User: The target is Single-strand binding protein/Primosomal replication protein n, from Beijerinckiaceae.

Target sequence: MSAVVLVSGTLFRAPERKTSKAGRSYVSTTLREREGTEARFWQVTAFSDHVIEEFLRLSEGDAIAVQGQFRAELYDSTNGPRISLSVVADHVLVLNQPKKKREPKPPDRKNSQPVRYGDPRPFDDDVSF

Starting minibinder: SPEIEEKYDMLFIYNNRIIDLFEQLYAGGLSKSERERIDAEIDSTQPDFVETQIELFDLLAAQ

Co-folded model of the target and the binder:
Amino acid sequence: MSAVVLVSGTLFRAPERKTSKAGRSYVSTTLREREGTEARFWQVTAFSDHVIEEFLRLSEGDAIAVQGQFRAELYDSTNGPRISLSVVADHVLVLNQPKKKREPKPPDRKNSQPVRYGDPRPFDDDVSF
Amino acid sequence: SPEIEEKYDMLFIYNNRIIDLFEQLYAGGLSKSERERIDAEIDSTQPDFVETQIELFDLLAAQ
């Protein structure tokens, strides 16, 4: 049995459904884990249909927790040693954001065009935990 | 198993690169063209990571 983790943070990218070469649906996304002034990034994948559907309801910047089997390995980077982090999510939870008030999203569109990748401003400004 | 060990090694290599690219995006200070290049490399590498994960799952299930 592999080690299991529960990790919380914010989605760094809006999740997208993709299909493997063998026809298997998945989501691949990145979770930014905050710890004080430090940040760590987790590569997150999900293969279960109901977990995929939960991820697809989420947006960049949403505060979530994921639970699943994880892998952590040390590697040497050009900037010194780092830890490679990944998790295969079996569960995802949307976290409570008590200070946040959101503008309503446009209804109906499956593709509410977020701004360009790497532009943080169109996050819904939800940074509280 | 050598096949399983190879898949773990491939996952490690792909994940290290992907995470390094996200760290570069988060650190900021990049031009628009630099961000687009990094984004494209992430998009080309993440499928390779997931294909390797799937192959590993299949090998483990066959054990």

Model: All structures and binding outcomes here are computed predictions, not measurements.

User: What does Ile54Tyr do in the binder?

Model: It is predicted to weaken binding. Ile54, on helix 2, rests against target Phe47. Tyrosine keeps that contact, reaches target Ser20, Arg24 and Tyr26, and hydrogen-bonds to the backbone of target Ser25. However, the binder shifts and its Phe12 leaves target Ser84, suggesting that the larger ring fits at a cost elsewhere.

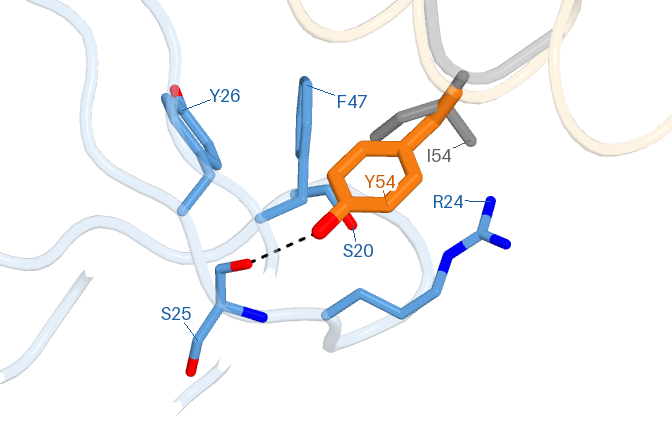
Ile54Tyr, with the old side chain gray, the new one orange, and target Ser20, Arg24, Ser25, Tyr26 and Phe47 blue. Here and below, any dashes link polar atoms that lie close in one sampled model; the text goes by what most predictions agree on, which may be fewer bonds.

User: What about Tyr8Met/Leu25Phe?

Model: This helix 1 pair is predicted to be harmful. Tyr8 lies against target Arg71, whereas methionine only grazes Arg71 and Glu73. Position 25 meets target Phe12 either way. Other contacts rearrange, with binder Asn16 losing its hydrogen bond to target Ser84, and neither mutation can be blamed alone.

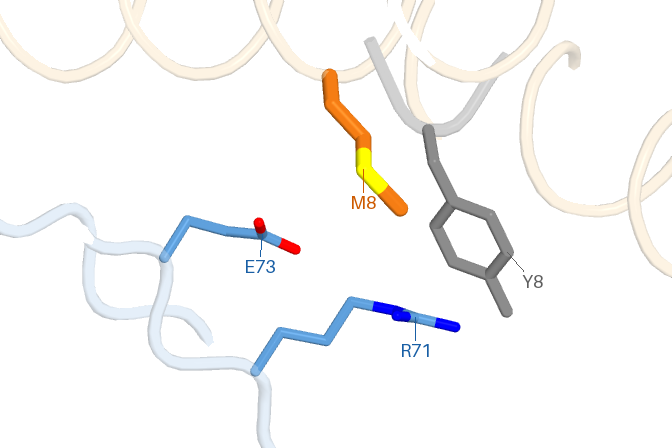
Tyr8Met beside target Arg71 and Glu73.

User: And Asn15Asp/Phe49Leu?

Model: The mutant is predicted to bind more weakly. Asn15, on helix 1, hydrogen-bonds to target Ser84 and the Leu85 backbone. Aspartate keeps only the Ser84 bond, perhaps because it lacks the amide's hydrogen donor. On helix 2, Leu49 retains phenylalanine's contact with target Gln43 but loses Thr45. Either loss could matter.

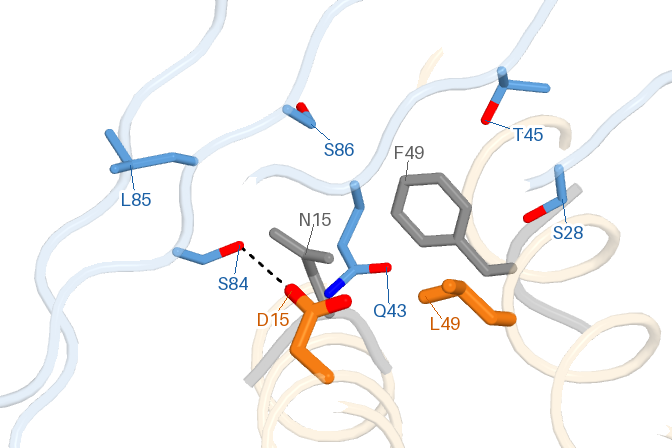
Asn15Asp/Phe49Leu with target Gln43, Thr45, Ser84 and Leu85.

User: How does Ile19Leu fare?

Model: It is predicted to bind more tightly and becomes the current lead. Ile19, on helix 1, touches target Phe41, while leucine also reaches Trp42, Gln43 and Leu85. Branching farther from the backbone probably fits the same hydrophobic bulk better against these strands.

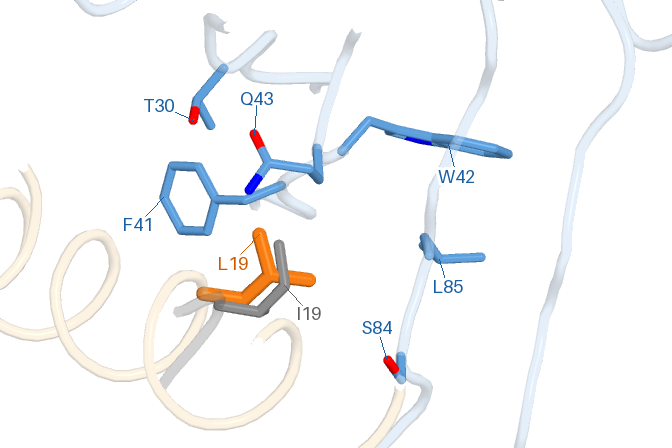
Ile19Leu with target Phe41, Trp42, Gln43 and Leu85.

User: What happens with Pro47Leu?

Model: Binding is predicted to be much weaker. Pro47, on helix 2, only brushes target Lys18 and Tyr26, and leucine just skims the latter. Binder Leu19 loses contact with target Gln43, but these small changes do not explain so large a drop.

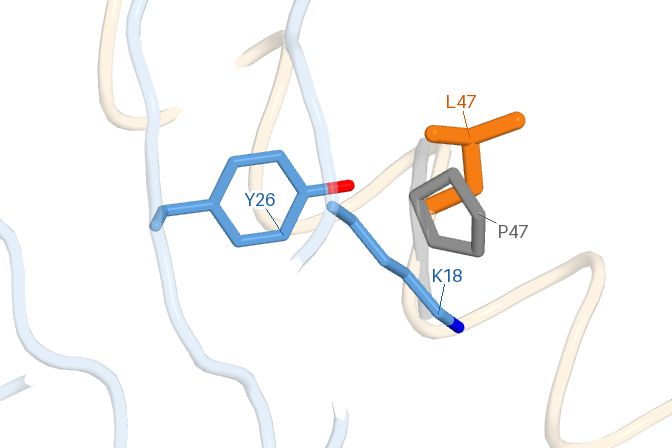
Pro47Leu near target Lys18 and Tyr26.

User: And Glu51Asp?

Model: It is predicted to be harmless, but is not kept. The shorter acid on helix 2 gives up target Ser20 while still touching Lys21 and hydrogen-bonding to its backbone, so the Ser20 contact seems dispensable.

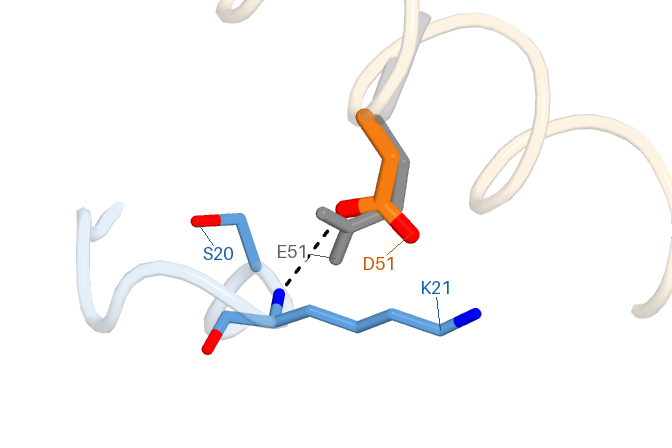
Glu51Asp beside target Ser20 and Lys21.

User: What does Tyr26Asp do?

Model: This mutation is predicted to be helpful and joins Ile19Leu in the current lead. The binder's tyrosine, on helix 1, lies against target Phe12, Arg32 and Phe41. Aspartate preserves those contacts and adds a salt bridge to Arg32, a charge pairing that probably explains the gain.

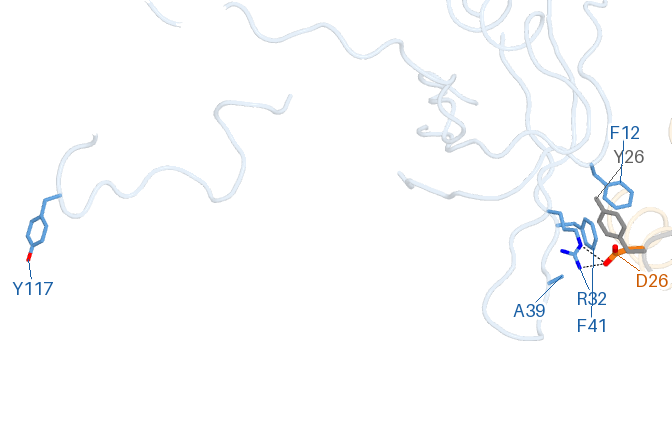
Tyr26Asp with target Phe12, Arg32 and Phe41.

User: How about Asn15Ser/Gln46Glu?

Model: The pair is predicted to bind more weakly. Serine keeps the hydrogen bond to target Ser84 but misses the Leu85 backbone. On helix 2, Gln46 hydrogen-bonds to target Gln43, whereas glutamate makes only glancing contacts. Each mutation removes a bond, so their effects cannot be separated here.

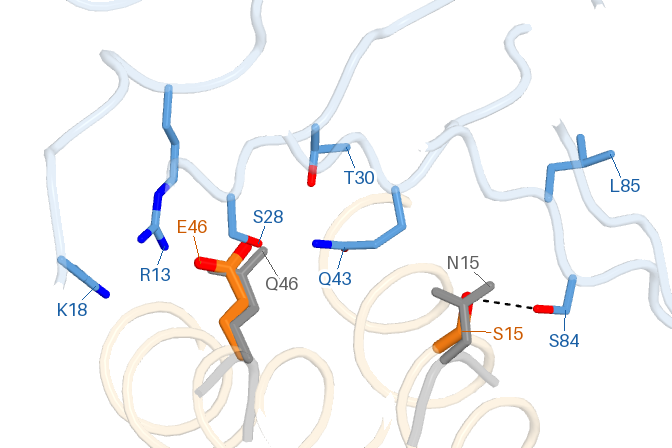
Asn15Ser/Gln46Glu with target Gln43, Ser84 and Leu85.

User: What does Glu51Asp do in the current lead?

Model: Predicted binding is again about the same, and Glu51 stays. Aspartate holds target Lys21 and releases Ser20 as before. Binder Leu19 also loses target Trp42, at no evident cost.

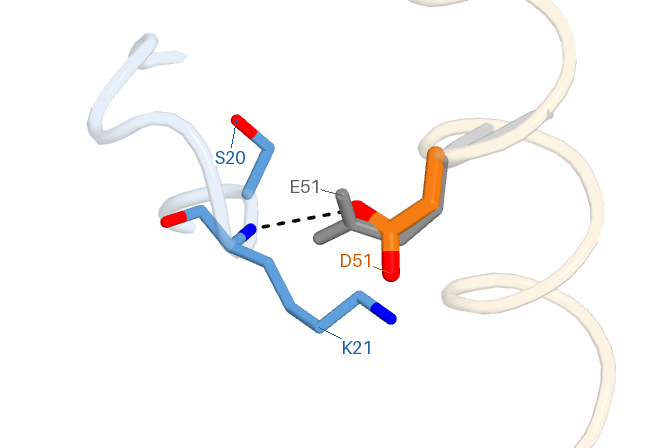
Glu51Asp with target Ser20 and Lys21.

User: And Gln46Leu?

Model: It is predicted to be harmful. Leucine cannot make glutamine's hydrogen bond to target Gln43 and hardly reaches Arg13, Ser28 or Gln43, a polar patch that probably offers it little. Packing also loosens between binder Phe49 and target Thr45, and between binder Gln53 and target Phe47.

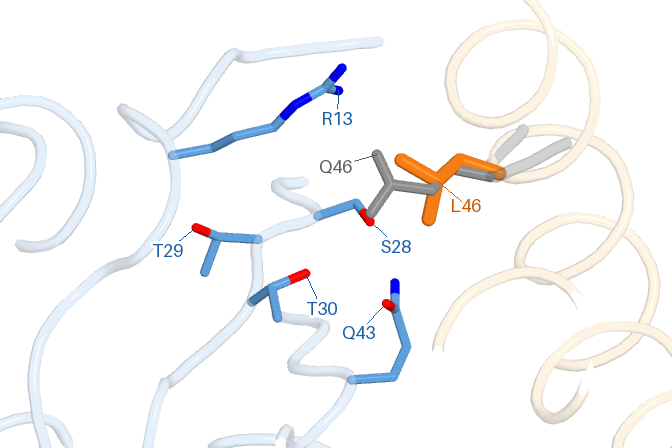
Gln46Leu near target Arg13, Ser28 and Gln43.

User: What about Tyr8His/Asp26Phe?

Model: Weaker binding is predicted. Histidine stays against target Arg71 and adds a hydrogen bond to it. Phenylalanine gains target Ala39 but forfeits the salt bridge to Arg32. That loss is a plausible cause, given that aspartate also outdoes tyrosine here, though His8 may contribute.

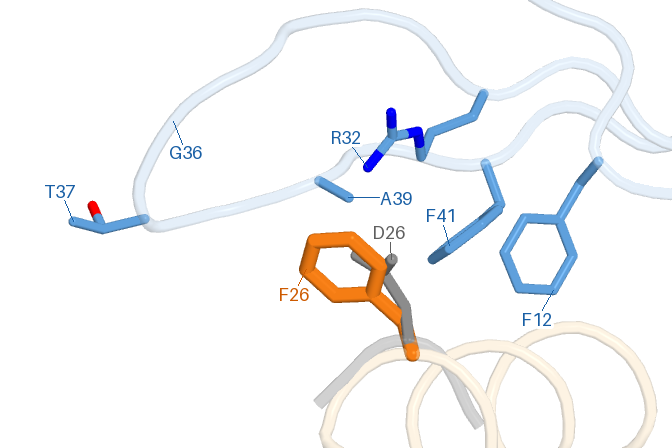
Asp26Phe with target Phe12, Arg32, Ala39 and Phe41.

User: How does Gln53Phe fare?

Model: It is predicted to bind far more weakly. Gln53, on helix 2, hydrogen-bonds to target Thr45 and touches Phe47. The mutant cannot be placed reliably on the target, so its contacts are unknown, but a phenyl ring cannot supply that bond and may be too bulky.

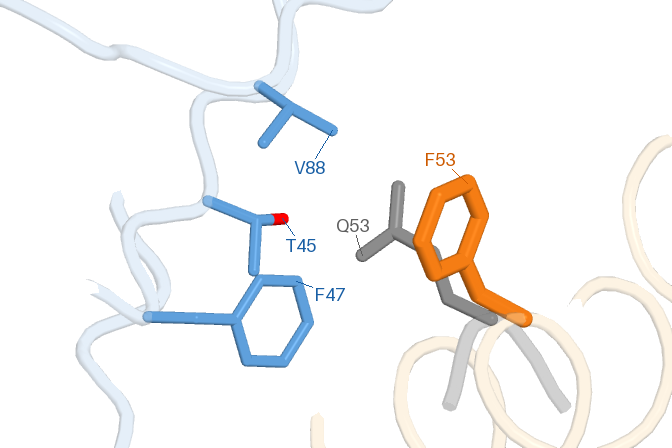
Gln53Phe with target Thr45, Phe47 and Val88.

User: And Glu23Ile/Gln46Trp?

Model: Together they are predicted to be very harmful. Glu23, on helix 1, touches target Phe41 and forms a salt bridge with Arg82, while binder Gln46 bonds to target Gln43. No dependable arrangement emerges for the mutant. Lost polar pairings or tryptophan's bulk could be responsible.

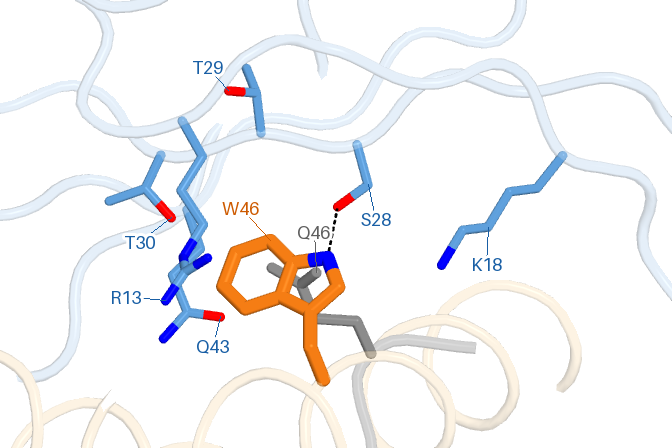
Gln46Trp with target Arg13, Ser28, Thr30 and Gln43.

User: What happens with Phe22Thr/Glu51Asp?

Model: This mutant is predicted to bind more tightly, and both mutations enter the current lead. On helix 1, threonine keeps phenylalanine's contacts with target Phe12 and Phe41 but drops Arg13 and Thr30. Binder Asp51 still holds target Lys21. Since Glu51Asp alone changes little, Phe22Thr is the likelier contributor. The contacts do not explain the gain: binder Gln46 loses its hydrogen bond, and binder Asp43 comes near the similarly charged target Glu16.

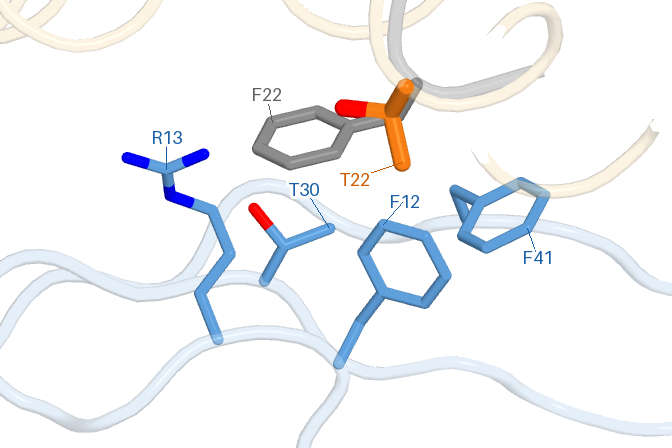
Phe22Thr with target Phe12, Arg13, Thr30 and Phe41.

User: What does Asn15Ser do alone?

Model: It is predicted to weaken binding. Serine again bonds to target Ser84 but not the Leu85 backbone, probably because it is too short. Although new contacts form elsewhere, binder Asn16 loses its bond to target Ser84, and binder Phe49 leaves target Gln43 and Thr45. Asparagine may therefore help seat both helices.

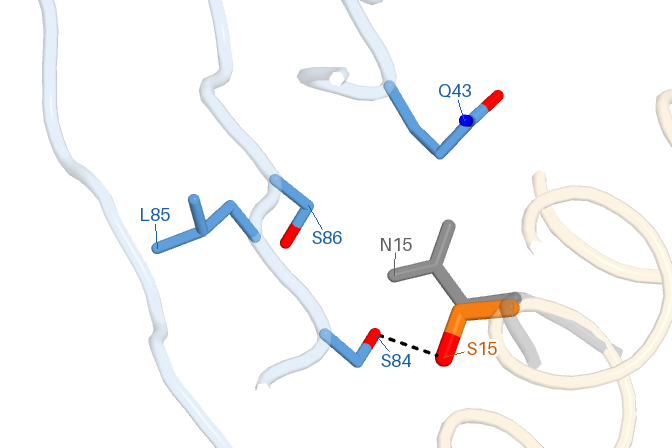
Asn15Ser beside target Ser84 and Leu85.

User: And Glu23Gln?

Model: The change is predicted to be harmless and is not carried forward. Glutamine stays against target Phe41 and replaces the salt bridge to Arg82 with a hydrogen bond, suggesting that a neutral polar partner suffices.

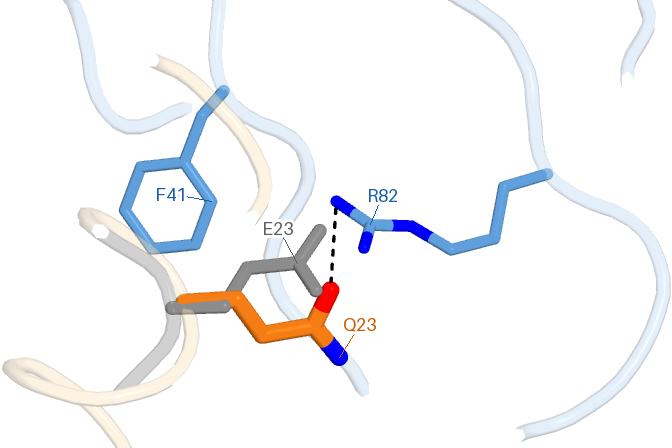
Glu23Gln with target Phe41 and Arg82.

User: How about Thr22Leu?

Model: It is predicted to bind more weakly. Leucine adds target Thr30 to threonine's contacts with Phe12 and Phe41, and binder Gln46 regains its hydrogen bond, but binder Phe49 loses target Thr45. With phenylalanine also apparently less favorable, this position may prefer a small or polar side chain.

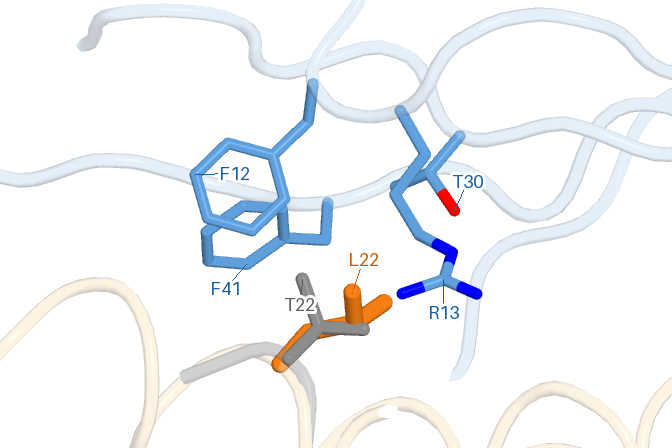
Thr22Leu with target Phe12, Thr30 and Phe41.

User: What does Val50Leu do?

Model: Much weaker binding is predicted. Val50, on helix 2, nestles against target Tyr26 and Phe47. The mutant's placement is too uncertain to assign contacts, but the longer leucine may not fit against those rings.

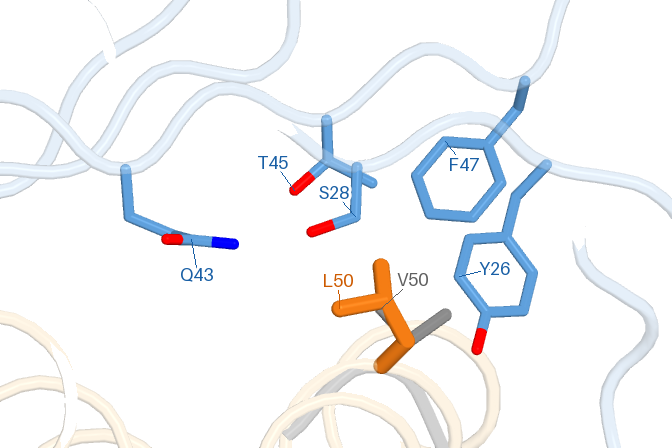
Val50Leu with target Tyr26, Thr45 and Phe47.

User: And Asn15Met/Leu25Phe?

Model: The pair is predicted to be very harmful. Methionine touches target Ser84 and Ser86 but makes neither of asparagine's hydrogen bonds, while Phe25 meets target Phe12 as leucine does. The lost bonds are a likely cause, consistent with Asn15Ser, although Leu25Phe is never tested alone.

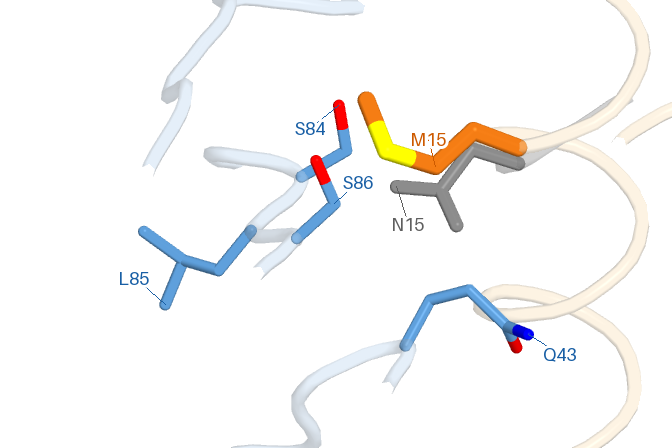
Asn15Met with target Ser84, Leu85 and Ser86.

User: Which design is best overall?

Model: The Ile19Leu/Phe22Thr/Tyr26Asp/Glu51Asp mutant is predicted to bind far more tightly than the start, with a confidently modelled interface.

Its sequence: SPEIEEKYDMLFIYNNRILDLTEQLDAGGLSKSERERIDAEIDSTQPDFVDTQIELFDLLAAQ

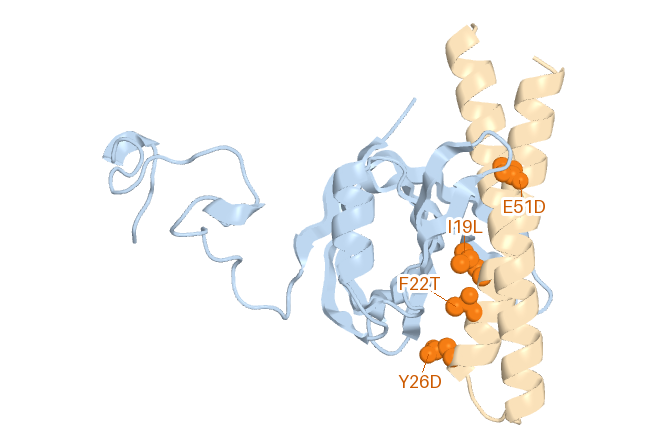
The final complex, with the target pale blue, the binder pale orange and the mutated side chains as orange spheres.

User: What does this target want from a binder?

Model: On helix 1, the predictions favor asparagine at 15 to bond with target Ser84 and the Leu85 backbone, leucine at 19 against target Phe41, and aspartate at 26 opposite target Arg32. A small threonine seems to suit 22, beside target Phe12 and Phe41, and either glutamate or glutamine at 23 can partner target Arg82.

On helix 2, they favor proline at 47, compact valine at 50 against target Tyr26 and Phe47, and glutamine at 53 bonding to target Thr45. Either acid serves at 51, next to target Lys21.

They argue against larger hydrophobic side chains at binder positions 22, 47 and 50, aromatic rings at 53 and 54, and replacing the amides at 15 and 46. Extra contacts alone do not ensure tighter predicted binding, as Ile54Tyr and Thr22Leu show.